# Substitutions in a minibinder against a PhoU domain-containing protein

The target was a PhoU domain-containing protein from Gammaproteobacteria.

Target sequence: MDITSDTHSQHISRQFNQELEELKTHLMTMGGLVENQVHEAVRALLEGDSRLAEKVRDNDRQVNDMQLKIDDECTRVLARRQPAASDLRLVLAVIRATADLERIGDEASKIARNALSLIESGTAVRGWWKCATSVSTCAGCCAMR

Starting binder sequence: SVVALVKSLLRVTRFYKDRGRDDDAMFMIMLIRAFLVSVPTTPEERAAILDAMKEVLTPDEIRFAMSN

Structure prediction before any mutation:
């Protein structure tokens, strides 16, 4: 057994596992970004906060940029490494998950746009915000039941 | 539009349901209900909302969301 060959094989395997872990880390980062976008969009709607709604709408670019980054990393892994079937399934799952997260980020942006429209209309804002505040309080208690 | 907002909220609801986050999904359903109680809708809008709800919610959840 060639010690150099074993060391080289371990280095290649370790490097590949590191690249897969980086993909998972970037997916988790994207997940956190999207989760925050949803929470801020809902809060903007509930509180009638036009500045927060504008922030959410403008930050959708960050979600789209993250998707492009992850997709590019996945493509490079597939093109250069010729992964085993289990690793291929992981990379494909990452691609699908980033597409799902981008869709949810887009929905958060749409919620923010609707919040802005409601604030600008003014017609039902007072009643809606009062009812929405009640739901937020109730959801903290009743959603657990 | 009202329909577009509810559809977006339902897509977020589905996202939570698919991930087993039932408390978060229920919060979204309660939010939809509060919105529909507070904002007048046309019969055409209500029909579109109901169709969208059937894609995501159980019959019990639909009954809850559509009640006042």
């Amino acid at each position: 057994m060639d010690i150099t060959s074993d060391t080289h094989s371990q280095h290649i395997s370790r490097q590949f596992n590191q690249e897969l872990e980086e993909l998972k880390t970037h997916l988790m980062t994207m997940g956190g970004l999207v989760e925050n976008q949803v929470h801020e969009a809902v809060r903007a709607l509930l509180e009638g906060d036009s500045r927060l709604a504008e922030k959410v709408r403008d930050n959708d670019r960050q979600v789209n940029d993250m998707q492009l980054k992850i997709d590019d990393e996945c493509t490079r892994v597939l093109a250069r490494r010729q992964p085993a079937a289990s690793d291929l399934r992981l990379v494909l799952a990452v691609i699908r998950a980033t597409a799902d997260l981008e869709r949810i980020g887009d929905e958060a942006s749409k919620i923010a746009r609707n919040a802005l429209s409601l604030i600008e209309s003014g017609t039902a804002v007072r009643g809606w915000w009062k009812c929405a505040t009640s739901v937020s309080t109730c959801a903290g208690c009743c959603a657990m039941r | 539009s009202v329909v577009a907002l509810v559809k977006s909220l339902l897509r977020v609801t589905r996202f939570y349901k698919d991930r087993g986050r039932d408390d978060d999904a229920m919060f979204m359903i309660m939010l939809i209900r509060a919105f529909l109680v507070s904002v007048p809708t046309t019969p055409e809008e209500r029909a579109a909302i109901l169709d969208a709800m059937k894609e995501v919610l159980t019959p019990d959840e639909i009954r809850f969301a559509m009640s006042n």

All structures and effects on binding described here were predicted computationally, not measured.

## 1. S8E and S38A

Binder S8, in helix 1, hydrogen-bonded to target E107 and lay against E107 and I111, while binder S38, in helix 2, touched target W128. Together, S8E and S38A were predicted to impair binding severely, and the starting design remained the running best. The candidate could not be placed reliably on the target. A longer, acidic side chain beside E107 may have caused crowding and repulsion, although the two effects of the paired substitutions were not separated.

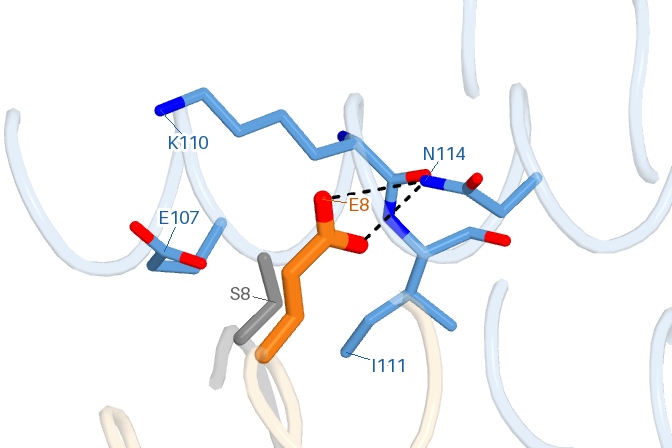
S8E with target E107, K110, I111 and N114; close-ups show the old side chain in gray, the new one in orange and target residues in blue. Here and below, any dashes link polar atoms that lie close in one sampled model; the discussion ignores those that don't recur across predictions.

## 2. L9S and R21N

L9S replaced a helix 1 leucine that rested on target I111, and R21N replaced a loop arginine that formed a salt bridge with target E35. This candidate was a far poorer predicted binder and was dropped. No dependable bound arrangement emerged. Losing either the hydrophobic contact or the charge pair could have been responsible.

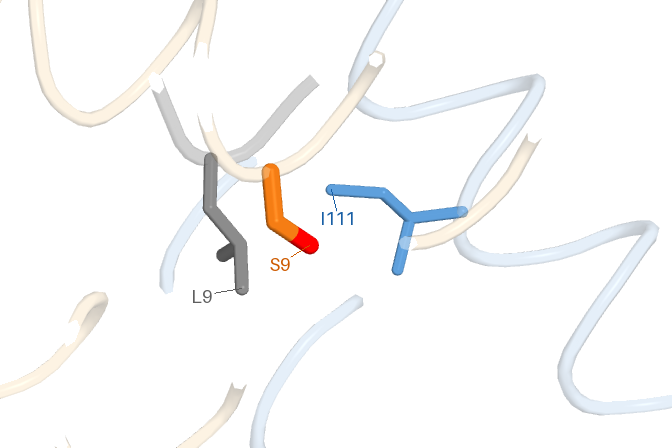
L9S beside target I111.

## 3. L5F and R11K

In helix 1, binder L5 contacted target L45, I111 and N114, and binder R11 formed a salt bridge with target E107 near the like-charged K110. The predicted effect of L5F with R11K was strongly negative, so neither was kept. The binder's placement became uncertain. Because lysine preserves the positive charge, the bulky phenylalanine was the likelier cause.

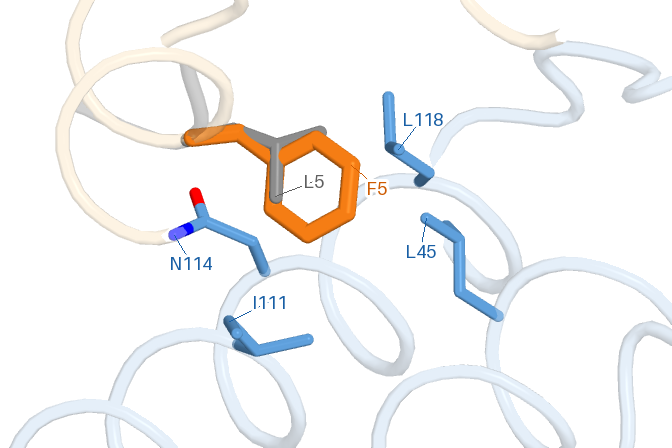
L5F among target L45, I111, N114 and L118.

## 4. L31T

Binder L31, in helix 2, sat against a hydrophobic patch formed by target V42, L46 and W128. With L31T, the design was expected to be a much stronger binder, and it became the running best.

T31 still touched V42 and L46 but no longer W128. The binder shifted, bringing its V12 onto target V38 and its D24 close to the like-charged target E35. The shorter side chain may have let the helices settle more favorably, outweighing any repulsion between the acids.

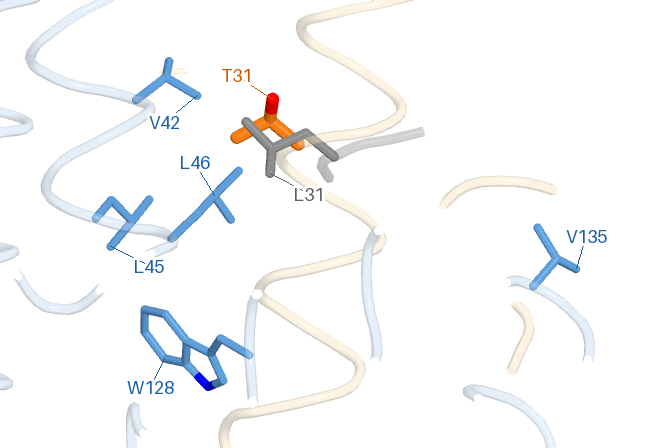
L31T with target V42, L45, L46, W128 and V135.

## 5. F15W and R33H

In the running best, binder F15 in helix 1 touched target I104, whereas binder R33 in helix 2 had no consistent target partner. F15W with R33H was predicted to improve binding, and both were carried forward.

W15 reached target E35 and L101 as well as I104, and H33 stayed off the interface. The binder shifted again, separating its D24 from target E35. The broader indole ring and the relief of repulsion were plausible contributors, but neither substitution was tested alone.

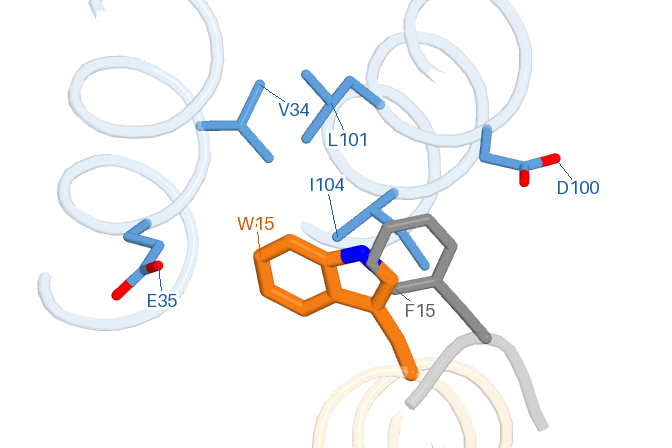
F15W with target V34, E35, D100, L101 and I104.

## 6. L9R and D23E

L9R altered the binder leucine that met target I111, and D23E lengthened a helix 2 residue with no stable target contact. The result was expected to be a much weaker binder than the running best and was set aside. Its position on the target could not be established. A long, charged side chain would probably be costly to bury against nonpolar I111.

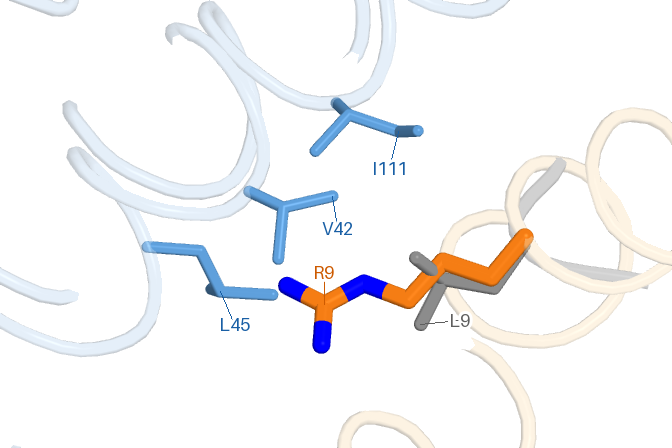
L9R, with the variant overlaid on the earlier design's pose, near target V42, L45 and I111.

## 7. E44D

Binder E44 lay in helix 3 and did not engage the target. E44D left predicted binding essentially unchanged and was not adopted. D44 also stayed clear of the target, consistent with a conservative change outside the interface.

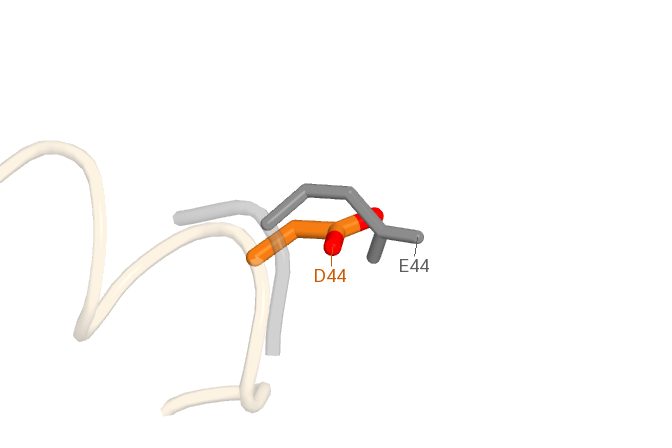
E44D, with no target residue close enough to be drawn.

## 8. S8T

S8T added a methyl group to the binder serine that hydrogen-bonded to target E107 and touched I111. The predicted effect was negative, and S8 was retained. T8 made the same hydrogen bond and met the same residues, so the contacts did not explain the loss. A β-branched side chain may have fitted the space, or the helix, less comfortably.

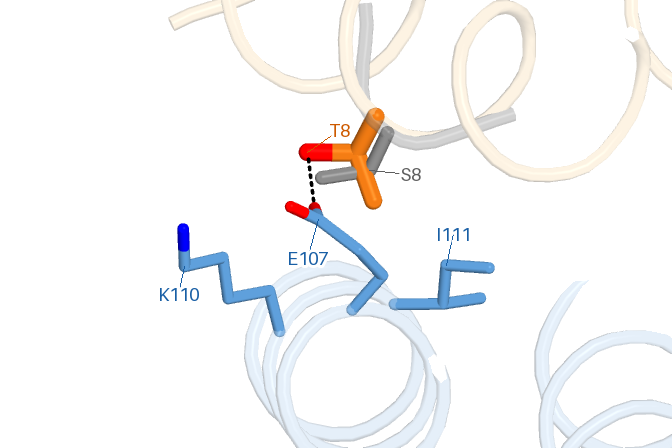
S8T beside target E107, K110 and I111.

## 9. S8K

S8K placed a long, basic side chain where binder S8 had met target E107 and I111. It was predicted to impair binding greatly, and the running best stood. No reliable complex was obtained. Although lysine could in principle pair with E107, the site probably lacked room for it, and nearby target K110 may have repelled it.

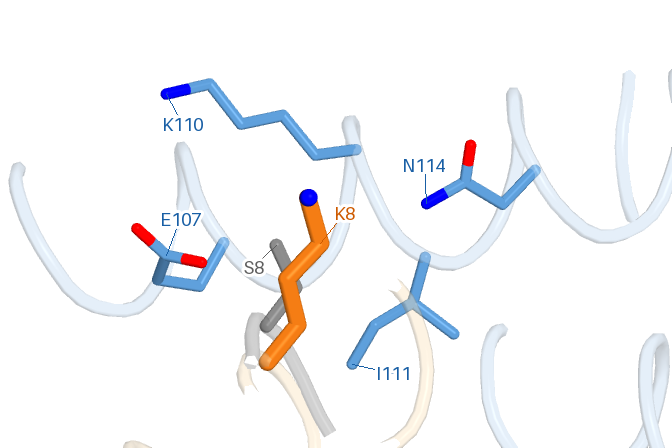
S8K with target E107, K110, I111 and N114.

## 10. R11Y

Binder R11 leaned on target E107 and formed a salt bridge with it, close to target K110. R11Y gave a far poorer predicted binder and was rejected. Y11 lay against target R103, I104 and E107, and binder R19 gained a salt bridge with target D100. These additions apparently did not make up for the lost charge pairing with E107.

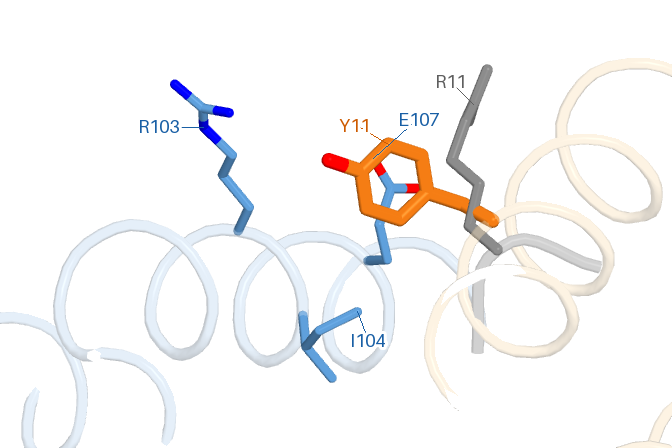
R11Y with target R103, I104 and E107.

## 11. S8Y

S8Y introduced an aromatic ring in place of the binder serine facing target E107 and I111. The predicted effect was large and negative, so the substitution was discarded. The binder had no well-defined placement. Taken with threonine and lysine, tyrosine suggested a tight site, where a small increase in size was harmful and a large one far more so.

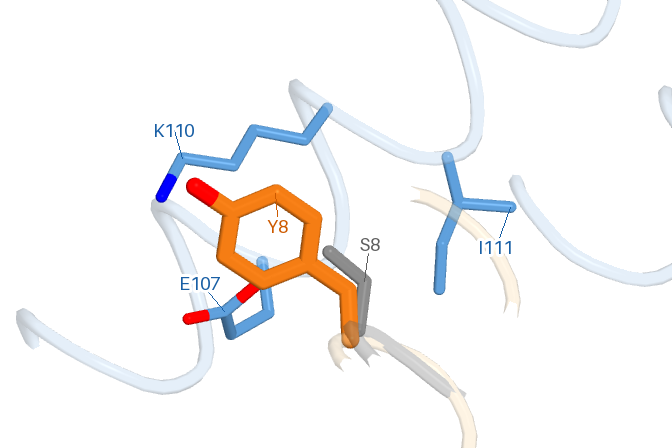
S8Y, with the variant superimposed on the earlier design's pose, beside target E107, K110 and I111.

## 12. A4D

Binder A4, near the start of helix 1, made no persistent contact with the target. The A4D candidate was a better predicted binder and became the running best. D4 made no such contact either, leaving the gain unexplained by the interface. Aspartate near a helix's N-terminus can interact favorably with the helix dipole, so an indirect effect was possible.

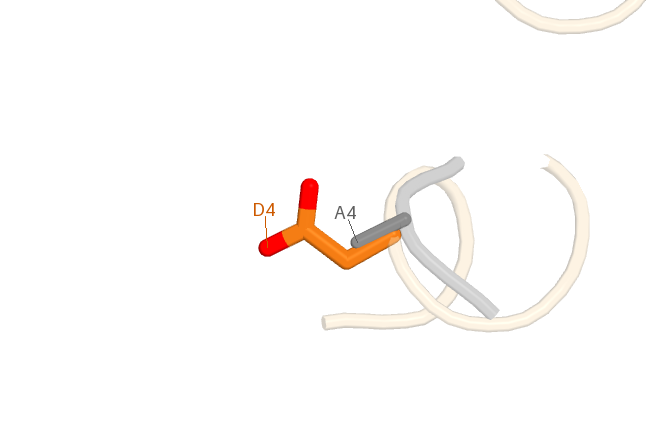
A4D, with no target residue near enough to appear.

## 13. D23E

D23E was tested alone, at a binder position with no regular target partner. Its predicted effect was neutral, and D23 was kept. E23 formed no lasting contact, while binder V39 lost its contact with target T123 at no evident cost. This pointed to L9R as the damaging substitution in candidate 6, although that candidate lacked A4D.

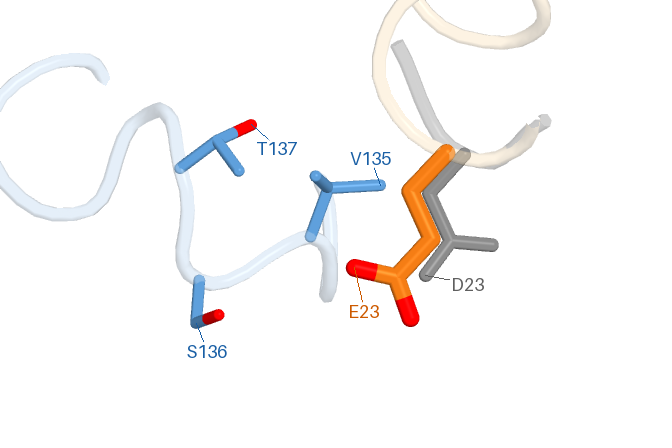
D23E with target V135, S136 and T137.

## 14. L9F and A34Y

L9F and A34Y put aromatic rings at binder positions that touched target I111 and W128, respectively. The pair was predicted to impair binding substantially and was not carried forward. F9 kept I111 and added target L45, and Y34 remained on W128, so lost contacts did not account for the result. Either ring may have been too bulky for close packing.

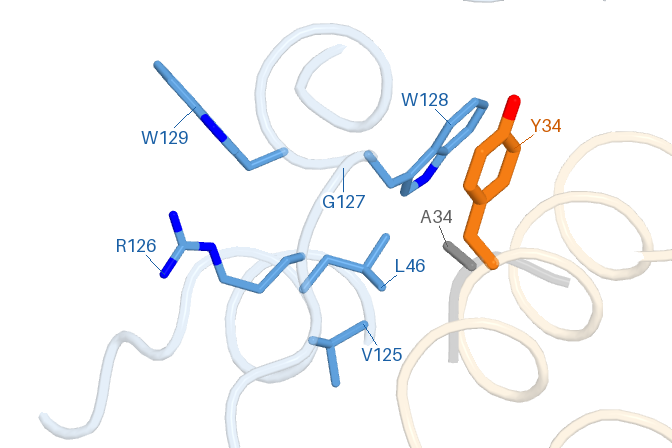
A34Y with target L46, V125, R126, G127, W128 and W129.

## 15. R11K

R11K alone replaced the binder arginine paired with target E107. The candidate was expected to bind about as well as the running best, which stayed in place. K11 preserved the packing and salt bridge with E107 and remained near target K110. The contrast with tyrosine suggested that positive charge was the important property here. It also implicated L5F in candidate 3, albeit on an earlier background.

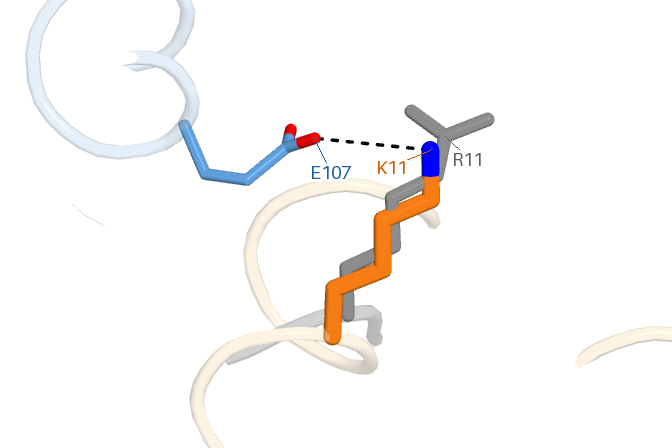
R11K beside target E107.

## 16. W15Y and F27K

Binder W15 covered target E35, L101 and I104, and binder F27, in helix 2, touched target V42. W15Y with F27K made no appreciable difference to predicted binding, and neither was adopted. Y15 contacted only I104, and K27 had no steady partner. The lost contacts may have been dispensable, or the substitutions may have offset each other. This cautioned against crediting the gain in candidate 5 simply to tryptophan's reach.

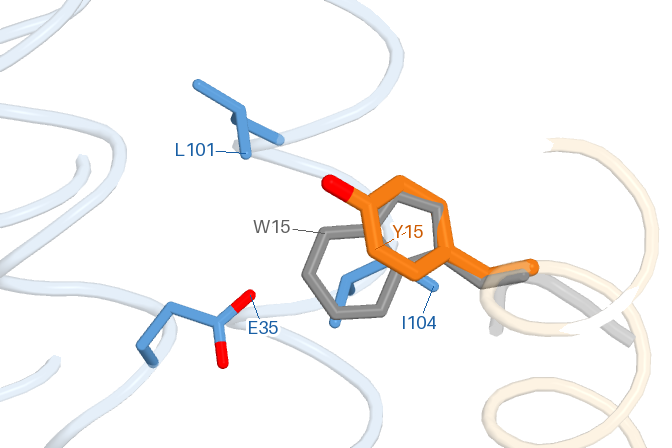
W15Y with target E35, L101 and I104.

## 17. L5I

L5I changed the branching of the binder side chain lying among target L45, I111 and N114. This was a comparable predicted binder, and the running best was retained.

I5 kept L45 and N114 and exchanged I111 for target L118. As the binder shifted, its M28 met target V38 and its F35 met target L45, while its W15 left target E35 and its S38 left target V125 and R126. Gains and losses seemingly balanced, suggesting that the site tolerated an aliphatic residue of the same size.

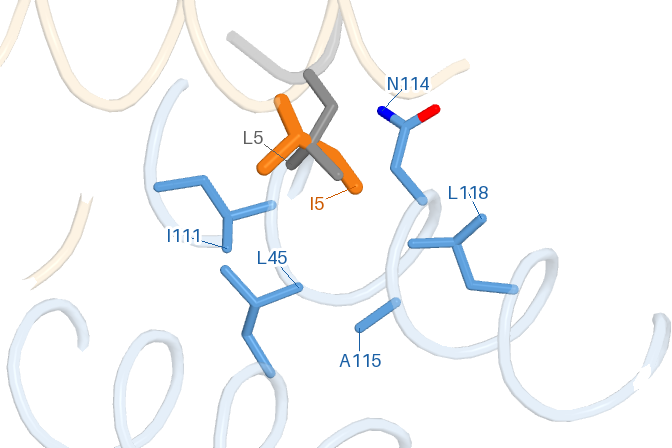
L5I among target L45, I111, N114, A115 and L118.

## 18. V12M

Binder V12, in helix 1, rested on target V38. With V12M, the design was expected to be a far weaker binder, so valine was kept. M12 reached target E107, A108 and I111 in addition to V38. Elsewhere, binder F27 gained target W128 and binder V39 lost target T123. Despite its added contacts, the longer side chain may have overfilled the space between helix 1 and the target.

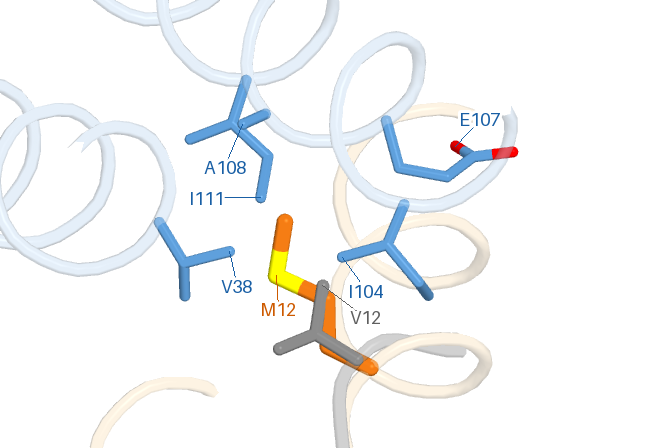
V12M with target V38, I104, E107, A108 and I111.

## Best design and interface preferences

Candidate 12 was the best overall. It carried A4D, F15W, L31T and R33H, had a confidently modelled interface and was a far better predicted binder than the starting design.

Final binder sequence: SVVDLVKSLLRVTRWYKDRGRDDDAMFMIMTIHAFLVSVPTTPEERAAILDAMKEVLTPDEIRFAMSN

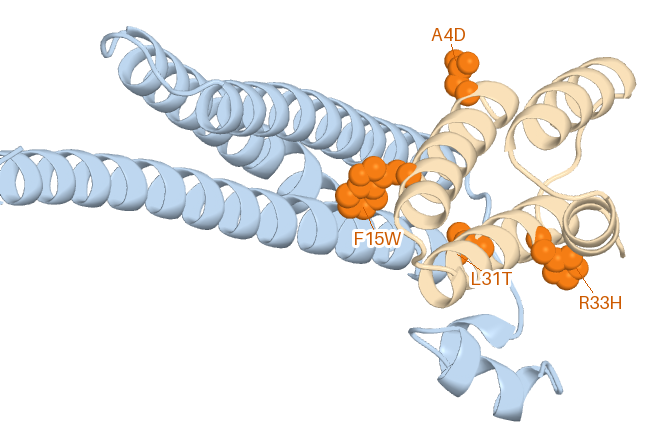
The whole final complex, with the target in pale blue, the binder in pale orange and side chains that differ from the start as orange spheres.

The predictions favored two helices fitted closely against a largely hydrophobic surface. On binder helix 1, they favored a small serine at position 8 to hydrogen-bond with target E107, and arginine or lysine at 11 to pair with the same glutamate. Moderately sized aliphatic residues suited the surrounding positions: leucine or isoleucine at 5 against target L45 and N114, leucine at 9 against I111, and valine at 12 against V38. An aromatic residue at binder position 15 covered target I104, and binder R21 paired with target E35.

On helix 2, the predictions strongly favored threonine over leucine at position 31, facing target V42 and L46. Binder M30 and A34 on target W128, binder F35 on target L118 and binder S38 on target V125 and R126 extended the modelled interface, though their individual importance was untested. Away from the interface, aspartate was preferred to alanine at binder position 4.

The predictions argued against enlarging binder positions 8 or 12 and against removing the positive charge at 11. Less directly, paired substitutions disfavored polar or charged residues at 9 and aromatic bulk at 5, 9 or 34. Overall, side chains sized to the available space were favored over those that merely touched more of the target.